Q: What does an exposed arginine on a helix ask of a protein that has to bind beside it? The target here is the glutathione S-transferase N-terminal domain-containing protein from Pseudomonas, and the binder is an 85-residue minibinder.
Target sequence: MSAPSMTLFHNPASPFVRKVRVLLIETGQQDRVALQSCMPTPVNPDAQVVQGNPVGKIPALRLADGSVLHDSRVILDYFDHQHVGTPLIPRDGSARWRRLTLASMADGIMDAAVLVRYETALPPADNHWDSWLQEQRNKIRRTLAELEQDTIAELASHFDIA
Starting binder sequence: MEDFFNLLALIAQLLMFFGNKSVAEAIFKEFSEEEYDEYEEKLESIFNYFFSALKNGNTEELREAFRMLTKIVDEIEEEEEEEFS

This is the structural model for those sequences.
Amino acid sequence: MSAPSMTLFHNPASPFVRKVRVLLIETGQQDRVALQSCMPTPVNPDAQVVQGNPVGKIPALRLADGSVLHDSRVILDYFDHQHVGTPLIPRDGSARWRRLTLASMADGIMDAAVLVRYETALPPADNHWDSWLQEQRNKIRRTLAELEQDTIAELASHFDIA
Amino acid sequence: MEDFFNLLALIAQLLMFFGNKSVAEAIFKEFSEEEYDEYEEKLESIFNYFFSALKNGNTEELREAFRMLTKIVDEIEEEEEEEFS
Repeated sequence: MSAPSMTLFHNPASPFVRKVRVLLIETGQQDRVALQSCMPTPVNPDAQVVQGNPVGKIPALRLADGSVLHDSRVILDYFDHQHVGTPLIPRDGSARWRRLTLASMADGIMDAAVLVRYETALPPADNHWDSWLQEQRNKIRRTLAELEQDTIAELASHFDIA
Repeated sequence: MEDFFNLLALIAQLLMFFGNKSVAEAIFKEFSEEEYDEYEEKLESIFNYFFSALKNGNTEELREAFRMLTKIVDEIEEEEEEEFS
């Protein structure tokens, strides 16, 4: 009946935005949020996004009081505190810091992948910085290797227990 | 190449919420219902393998899924080098 009190600046194709959208649906909060589509790139920012988030990145969440939360991790933590169910992210202790560090590793893979996409798509082909591109791919490789070697048992056991 | 980035994003979401089975299943459903499943067959099979391994708690399947992702990074790099040469 009443209008949504918050606005999420998003691109439906953005992987960072998808995290937020899924959490809203699972916690029954989707009706609190109006979606506003935008398509910023490193060379073509969205004026409304920049007005609320000078870093210019999406997702960005404008609250009812006009303040803006960013990035996707802050937004997820905010909404996880706004529902009455069991927290999706641990509230305290070493379990919380491990979960947030794992999320940071995953976001780092995505950051590197986005940088590779923009470097290969936006500059002219003869103006690409090969060693920079290689290091972004190396970040993805190193992080996947870490997940493969050191994190798998933790991931598997949590699904078994839950 | 856009499907690879979407697969990495899905994996990042699963890693963040891996202890919440219902959230993981919702992520999978959302990804599977994107309009037309335009993943390359290879990436789609890796996603299904990854999700199945997580759901079953099978560390060997999960390990293989990460190895397959790493190999895809190598393949993307080779394709981009051909385009630039």

A: It asks for negative charge. The arginine is the target's Arg18, and in the starting model the binder's Glu34 forms a salt bridge with it, while Phe31 packs against it. Nearby, the binder's Glu30 pairs with the target's Arg21. The rest of the site is mostly greasy helix surface dotted with more arginines. All the structures and binding outcomes discussed here are computer predictions, not measurements.

Q: Start with A9E/M16T, both in the binder's first helix. What do the old residues do?

A: Ala9 packs on the target's Pro15 and Met110. Met16 packs on Leu76, Ile89 and Ala103, and its backbone hydrogen-bonds to Arg99. Predicted affinity is higher with the pair, so both mutations enter the working design. Glu9 now forms a salt bridge with Arg18, while Thr16 makes only light contact with its surroundings. The new charge pair is the likelier source of the gain, but the two mutations aren't tested apart.

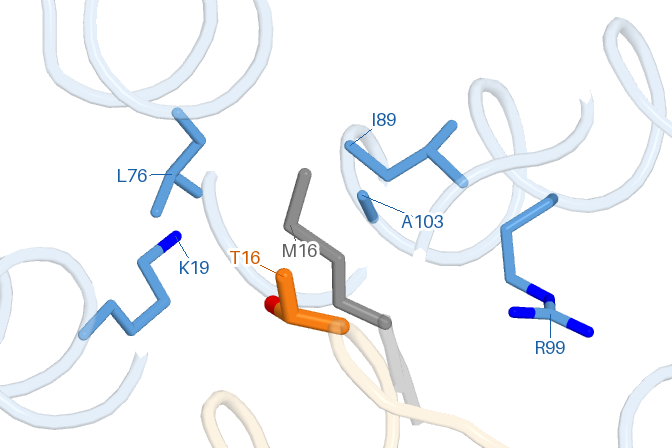
M16T, with the old side chain in gray, the new one in orange and the target's Lys19, Leu76, Ile89, Arg99 and Ala103 in blue. In every panel, a dashed line is a polar contact in that particular model; some don't hold up in repeat predictions, and the text doesn't count them.

Q: Next is F18W/E30P/R63E, spread over a loop, the second helix and the fourth.

A: Phe18 packs on the target's Arg99, Glu154 and Leu155, Glu30 pairs with Arg21, and Arg63 lies against Ile152. This variant is predicted to bind far more weakly, and the working design stays as it is. The model no longer places the binder dependably, so its new contacts can't be read. Proline tends to disrupt helices, and E30P also removes a negative charge facing an arginine. Either could hurt, but three mutations together leave the blame unassigned.

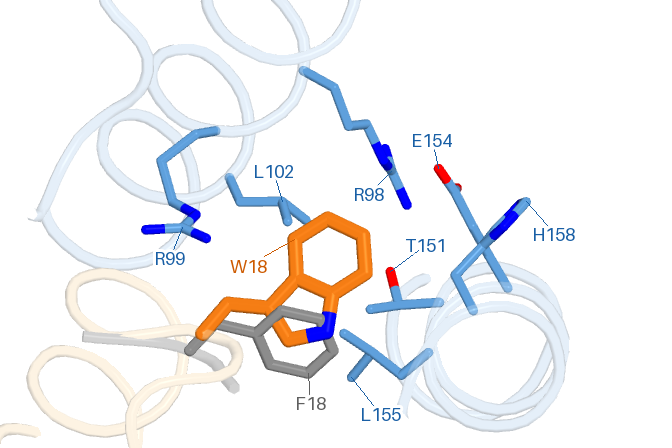
F18W beside the target's Arg98, Arg99, Leu102, Thr151, Glu154, Leu155 and His158.

Q: What about I27K/F66H? One is in helix 2, the other in helix 4.

A: Both old residues are greasy: Ile27 packs on the target's Val22, and Phe66 on Leu144, Leu147 and Glu148. Predicted affinity drops sharply, and neither mutation is kept. Again there is no trustworthy placement to inspect. A plausible reason is that both mutations put polar side chains where hydrophobic ones had packed, though the variant can't say which matters more.

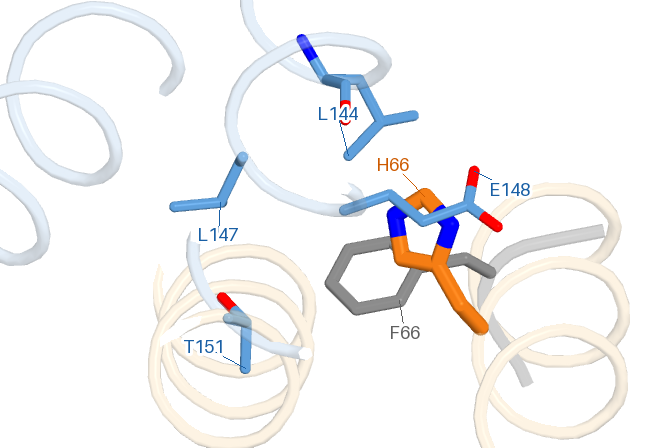
F66H, with the variant laid onto the earlier design's pose, near the target's Leu144, Leu147, Glu148 and Thr151.

Q: Staying in helix 4, consider T59I/L69P. Thr59 packs on the target's Ile152, and Leu69 on Leu144.

A: Predicted affinity is essentially unchanged, so the working design keeps Thr59 and Leu69. Ile59 packs on Ala153 instead, and Pro69 still reaches Leu144. Phe4, Leu8 and Ile11 of the binder pick up contacts, while Val23 and Phe66 each lose one. Proline in a helix would often be costly, and the contacts don't show why it isn't here.

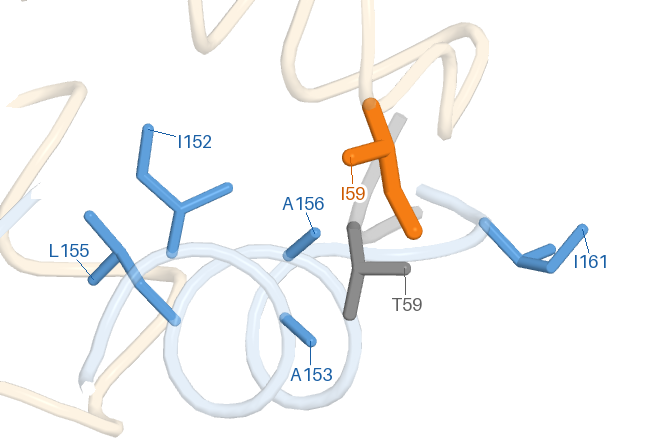
T59I near the target's Ile152, Ala153, Leu155, Ala156 and Ile161.

Q: Q13N is a single mutation in helix 1. It shortens a side chain but keeps its amide. What is Gln13 touching?

A: It packs on the target's Arg18 and Lys19. With asparagine there, the design is predicted to bind more tightly, and Asn13 is carried forward. Its side chain hydrogen-bonds to the backbone of Lys19 and still packs on that residue. Phe17, Phe18 and Phe66 of the binder each gain a greasy contact too. Perhaps the shorter amide simply fits better beside Lys19.

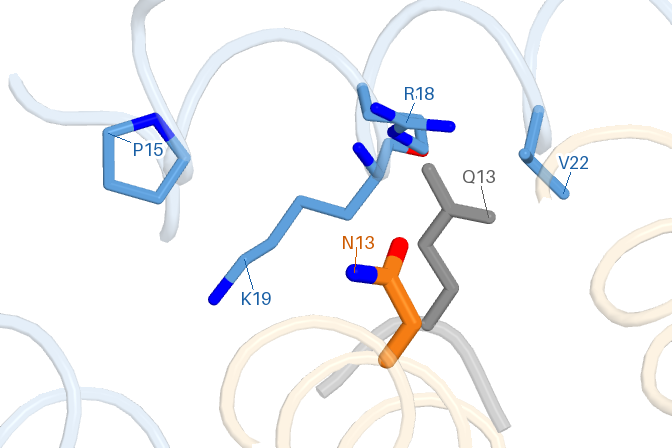
Q13N beside the target's Pro15, Arg18, Lys19 and Val22.

Q: Then L8F/L15I, two swaps of one hydrophobic residue for another, also in helix 1.

A: Leu8 packs on the target's Ile109, Met110, Ile140 and Leu144, and Leu15 on Ala106, Leu147 and Leu155. Predicted affinity is lower, and both leucines stay. Phe8 keeps only Ile109 and Ile140. Ile15 gains Leu102 but loses Leu155. Elsewhere, Arg63 loses its salt bridge with Glu148. Being greasy is apparently not enough; shape probably counts as well, though the pair doesn't show at which position.

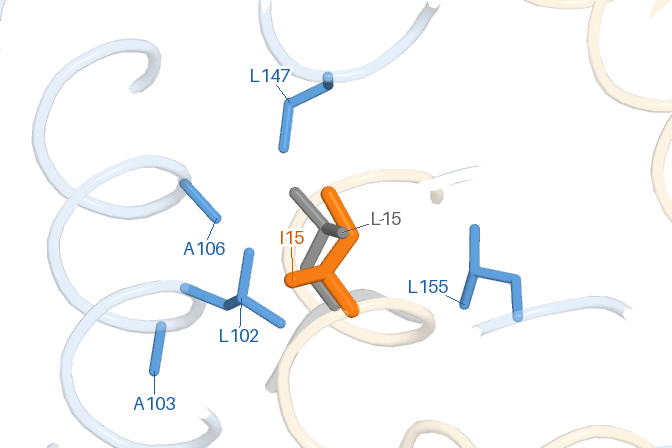
L15I among the target's Leu102, Ala103, Ala106, Leu147 and Leu155.

Q: L10F/F66L/E77V changes helix 1 once and helix 4 twice. What is at stake?

A: Leu10 has no steady contact. Phe66 packs on the target's Leu144, Leu147, Glu148 and Leu155. Glu77 hydrogen-bonds to Gln134 and forms a salt bridge with Arg141. The variant is predicted to bind more tightly, and all three mutations join the working design. Leu66 keeps Leu147 and Glu148, Val77 packs on Arg137, and Phe10 still has no steady partner. Several contacts vanish, so the list doesn't explain the gain, and no single mutation can claim it.

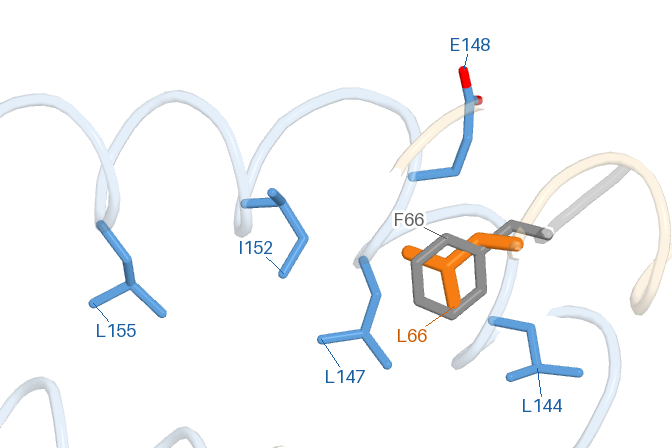
F66L near the target's Leu144, Leu147, Glu148, Ile152 and Leu155.

Q: E9A/A12W returns to position 9 and adds a large ring one turn along. What do Glu9 and Ala12 do beforehand?

A: Glu9 holds its salt bridge with the target's Arg18, and Ala12 packs on Ala106 and Met110. Predicted affinity is much lower, and the working design keeps both residues. The whole binder shifts in the model. Trp12 lands on Lys19 and Leu76, Ala9 touches nothing steadily, and Glu2 loses its salt bridge with Arg117. The likely reasons are tryptophan's bulk and the missing charge at position 9, in proportions this variant can't reveal.

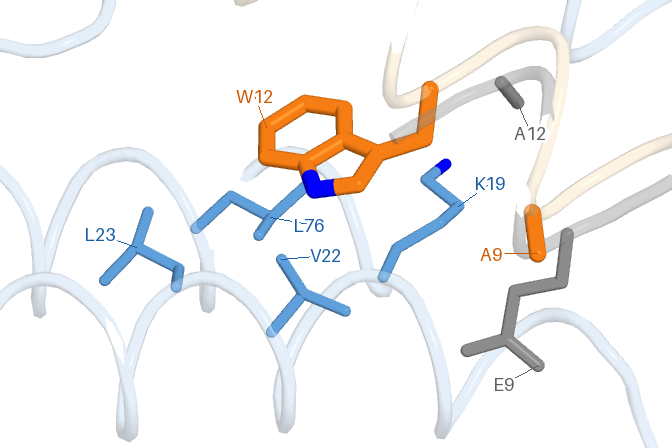
A12W and E9A, with the old binder laid onto the new pose, near the target's Lys19, Val22, Leu23 and Leu76.

Q: F5L stands alone, near the start of helix 1. How much does Phe5 cover?

A: A good deal: the target's Pro15, Met110, Ala113, Val114 and Arg117. Replacing it with leucine decreases predicted affinity, so Phe5 remains. Leu5 packs only on Ala113 and Arg117. The smaller side chain, without an aromatic ring, probably fills this patch less well.

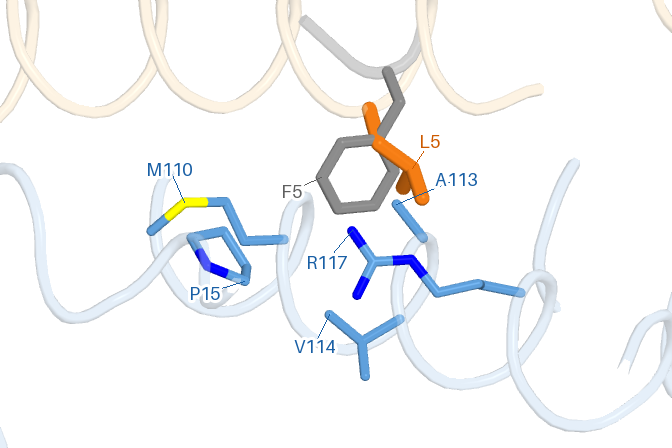
F5L beside the target's Pro15, Met110, Ala113, Val114 and Arg117.

Q: F18Y/G57N changes two loop residues. Phe18 was last seen next to Arg99.

A: Its backbone hydrogen-bonds to the target's Arg99, and its ring packs on Leu102, Leu155 and Phe159. Gly57 has no steady contact. Predicted affinity increases, and both mutations are carried forward. Tyr18 keeps the backbone bond, Leu102 and Leu155, and now packs on Arg99 in place of Phe159. Asn57 still touches nothing steadily. Asn13 loses its hydrogen bond to Lys19, so that bond isn't essential to a better prediction. Tyrosine keeps the aromatic ring and adds polarity, which may suit this mixed spot, but G57N could also contribute.

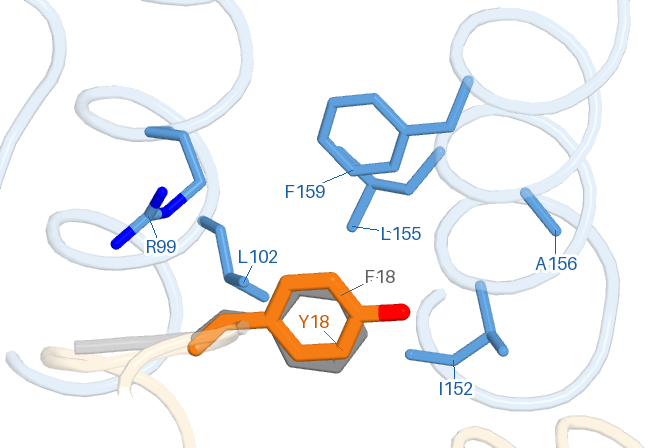
F18Y near the target's Arg99, Leu102, Ile152, Leu155, Ala156 and Phe159.

Q: Now V73H in helix 4, by itself. Val73 packs on the target's Arg141.

A: This variant is predicted to bind far more weakly, and Val73 stays. The model gives no reliable placement for the binder, so there are no new contacts to compare. Histidine is polar and can carry positive charge, which may be unwelcome beside an arginine.

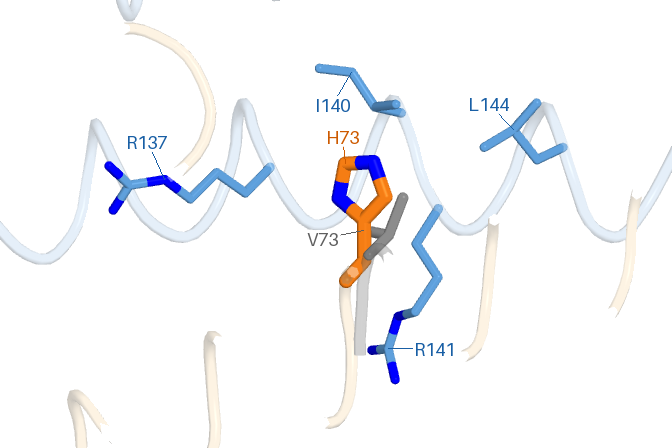
V73H near the target's Arg137, Ile140, Arg141 and Leu144.

Q: T59S comes back to position 59, where threonine packs on Ile152. Does removing one methyl group matter?

A: In the prediction, yes: affinity is lower, and Thr59 is kept. Ser59 only grazes the target's Ile152 and Ala156. Asn13 regains its hydrogen bond to the backbone of Lys19, but Asn20 loses the one to Leu88. The missing methyl probably weakens the greasy contact with Ile152.

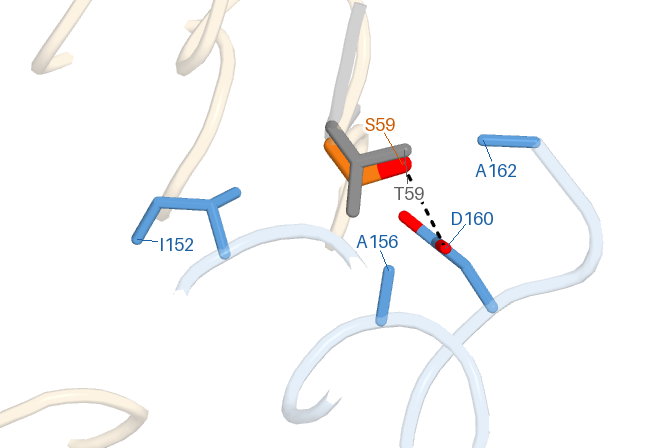
T59S near the target's Ile152, Ala156, Asp160 and Ala162.

Q: A26I does the opposite in helix 2, adding bulk where the binder's Ala26 packs on the target's Glu26.

A: Predicted affinity decreases here too, and alanine stays. Ile26 packs on both Ile25 and Glu26 of the target, and the binder's Leu15 and Phe17 gain contacts, but Phe10 lets go of Arg18 and Thr59 of Ile152. Bulky grease may be a poor match for charged Glu26, and the extra contacts evidently don't make up for it.

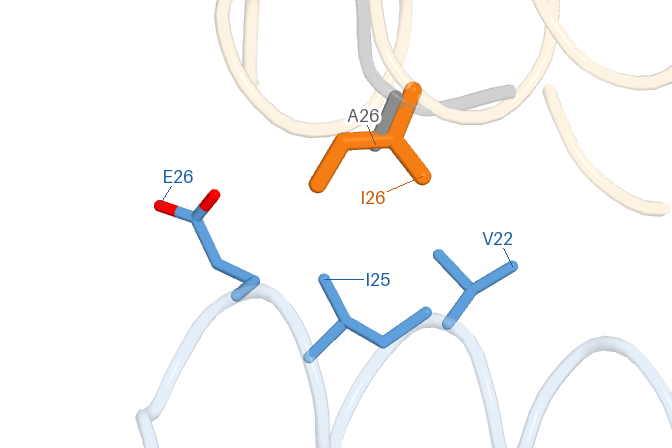
A26I beside the target's Val22, Ile25 and Glu26.

Q: T70I also swaps in isoleucine, this time in helix 4. Thr70 only brushes the target's Arg141, Leu144 and Ala145.

A: The variant is predicted to bind more tightly, and Ile70 joins the working design. It packs firmly on the same three residues. A larger, greasier side chain likely makes better use of a surface that includes Leu144 and Ala145.

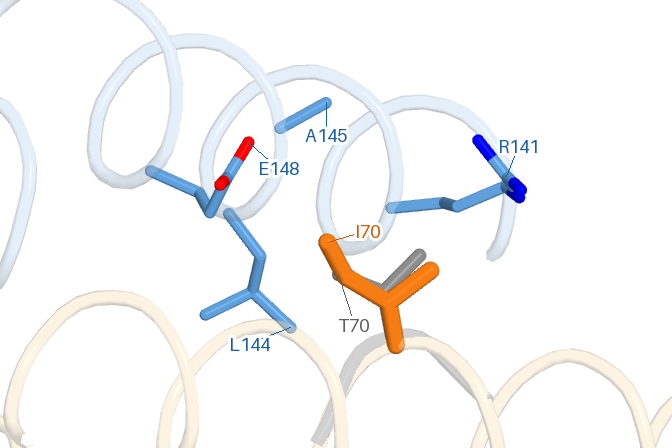
T70I near the target's Arg141, Leu144, Ala145 and Glu148.

Q: And S22R/E81L? Ser22, in helix 2, lightly touches the target's Glu26, and Glu81, in helix 4, lightly touches Gln134.

A: Predicted affinity is lower, and neither mutation is kept. Yet the new residues look busy: Arg22 forms a salt bridge with Glu26, and Leu81 packs on Gln134, Arg137 and Arg141. The binder also shifts, and Asn20 loses its hydrogen bond to the backbone of Leu88. That shift may cost more than the new contacts return, though the model doesn't settle it.

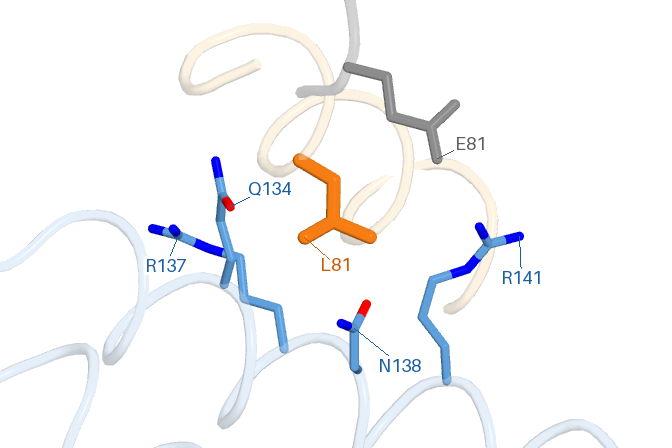
E81L, with the old binder laid onto the new pose, near the target's Gln134, Arg137, Asn138 and Arg141.

Q: No variants remain. Which design stands best?

A: The one that took up T70I. It also carries A9E, L10F, Q13N, M16T, F18Y, G57N, F66L and E77V, and its predicted affinity is much higher than the starting design's.
Final binder sequence: MEDFFNLLEFIANLLTFYGNKSVAEAIFKEFSEEEYDEYEEKLESIFNYFFSALKNNNTEELREALRMLIKIVDEIVEEEEEEFS

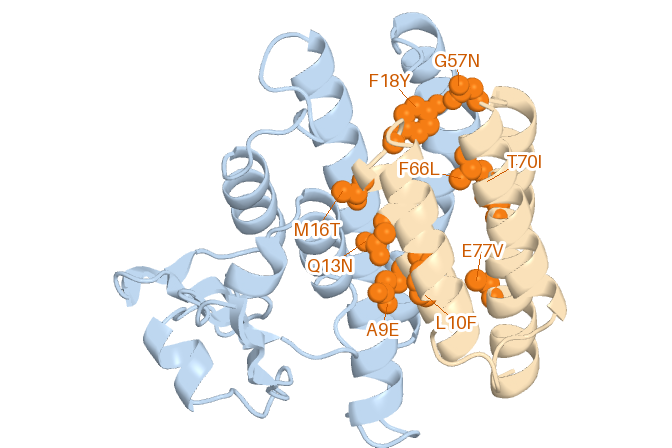
The whole final complex, with the target in pale blue, the binder in pale orange and the side chains that differ from the start as orange spheres.

Q: So what does this target want from a binder?

A: The predictions favor a greasy first helix with acidic residues placed to meet arginines. Phe5 should stay large and aromatic. Leu8 and Leu15 are best left alone, though they were only changed together. Ala12 seems to want to stay small, and Glu9 to keep its charge for Arg18, but both readings rest on paired mutations. Asn13 is favored over glutamine.

At position 18, an aromatic ring suits the patch around Arg99, Leu102 and Leu155, with tyrosine favored in a paired change. In helix 2, Ala26 should stay small, while Glu30, with Glu34 just beyond, offers negative charge to Arg18 and its neighbor Arg21.

In helix 4, Thr59 is favored over serine, Ile70 over threonine, and Val73 strongly over histidine. Leucine works at position 66. Arg63 and Arg67 pair with the target's Glu148, Asp74 with Arg141, and Glu80 with Arg137.

What to avoid is polarity in the greasy patches, bulk where the fit is close, and counting contacts as proof: several variants gain them and are still predicted to bind more weakly.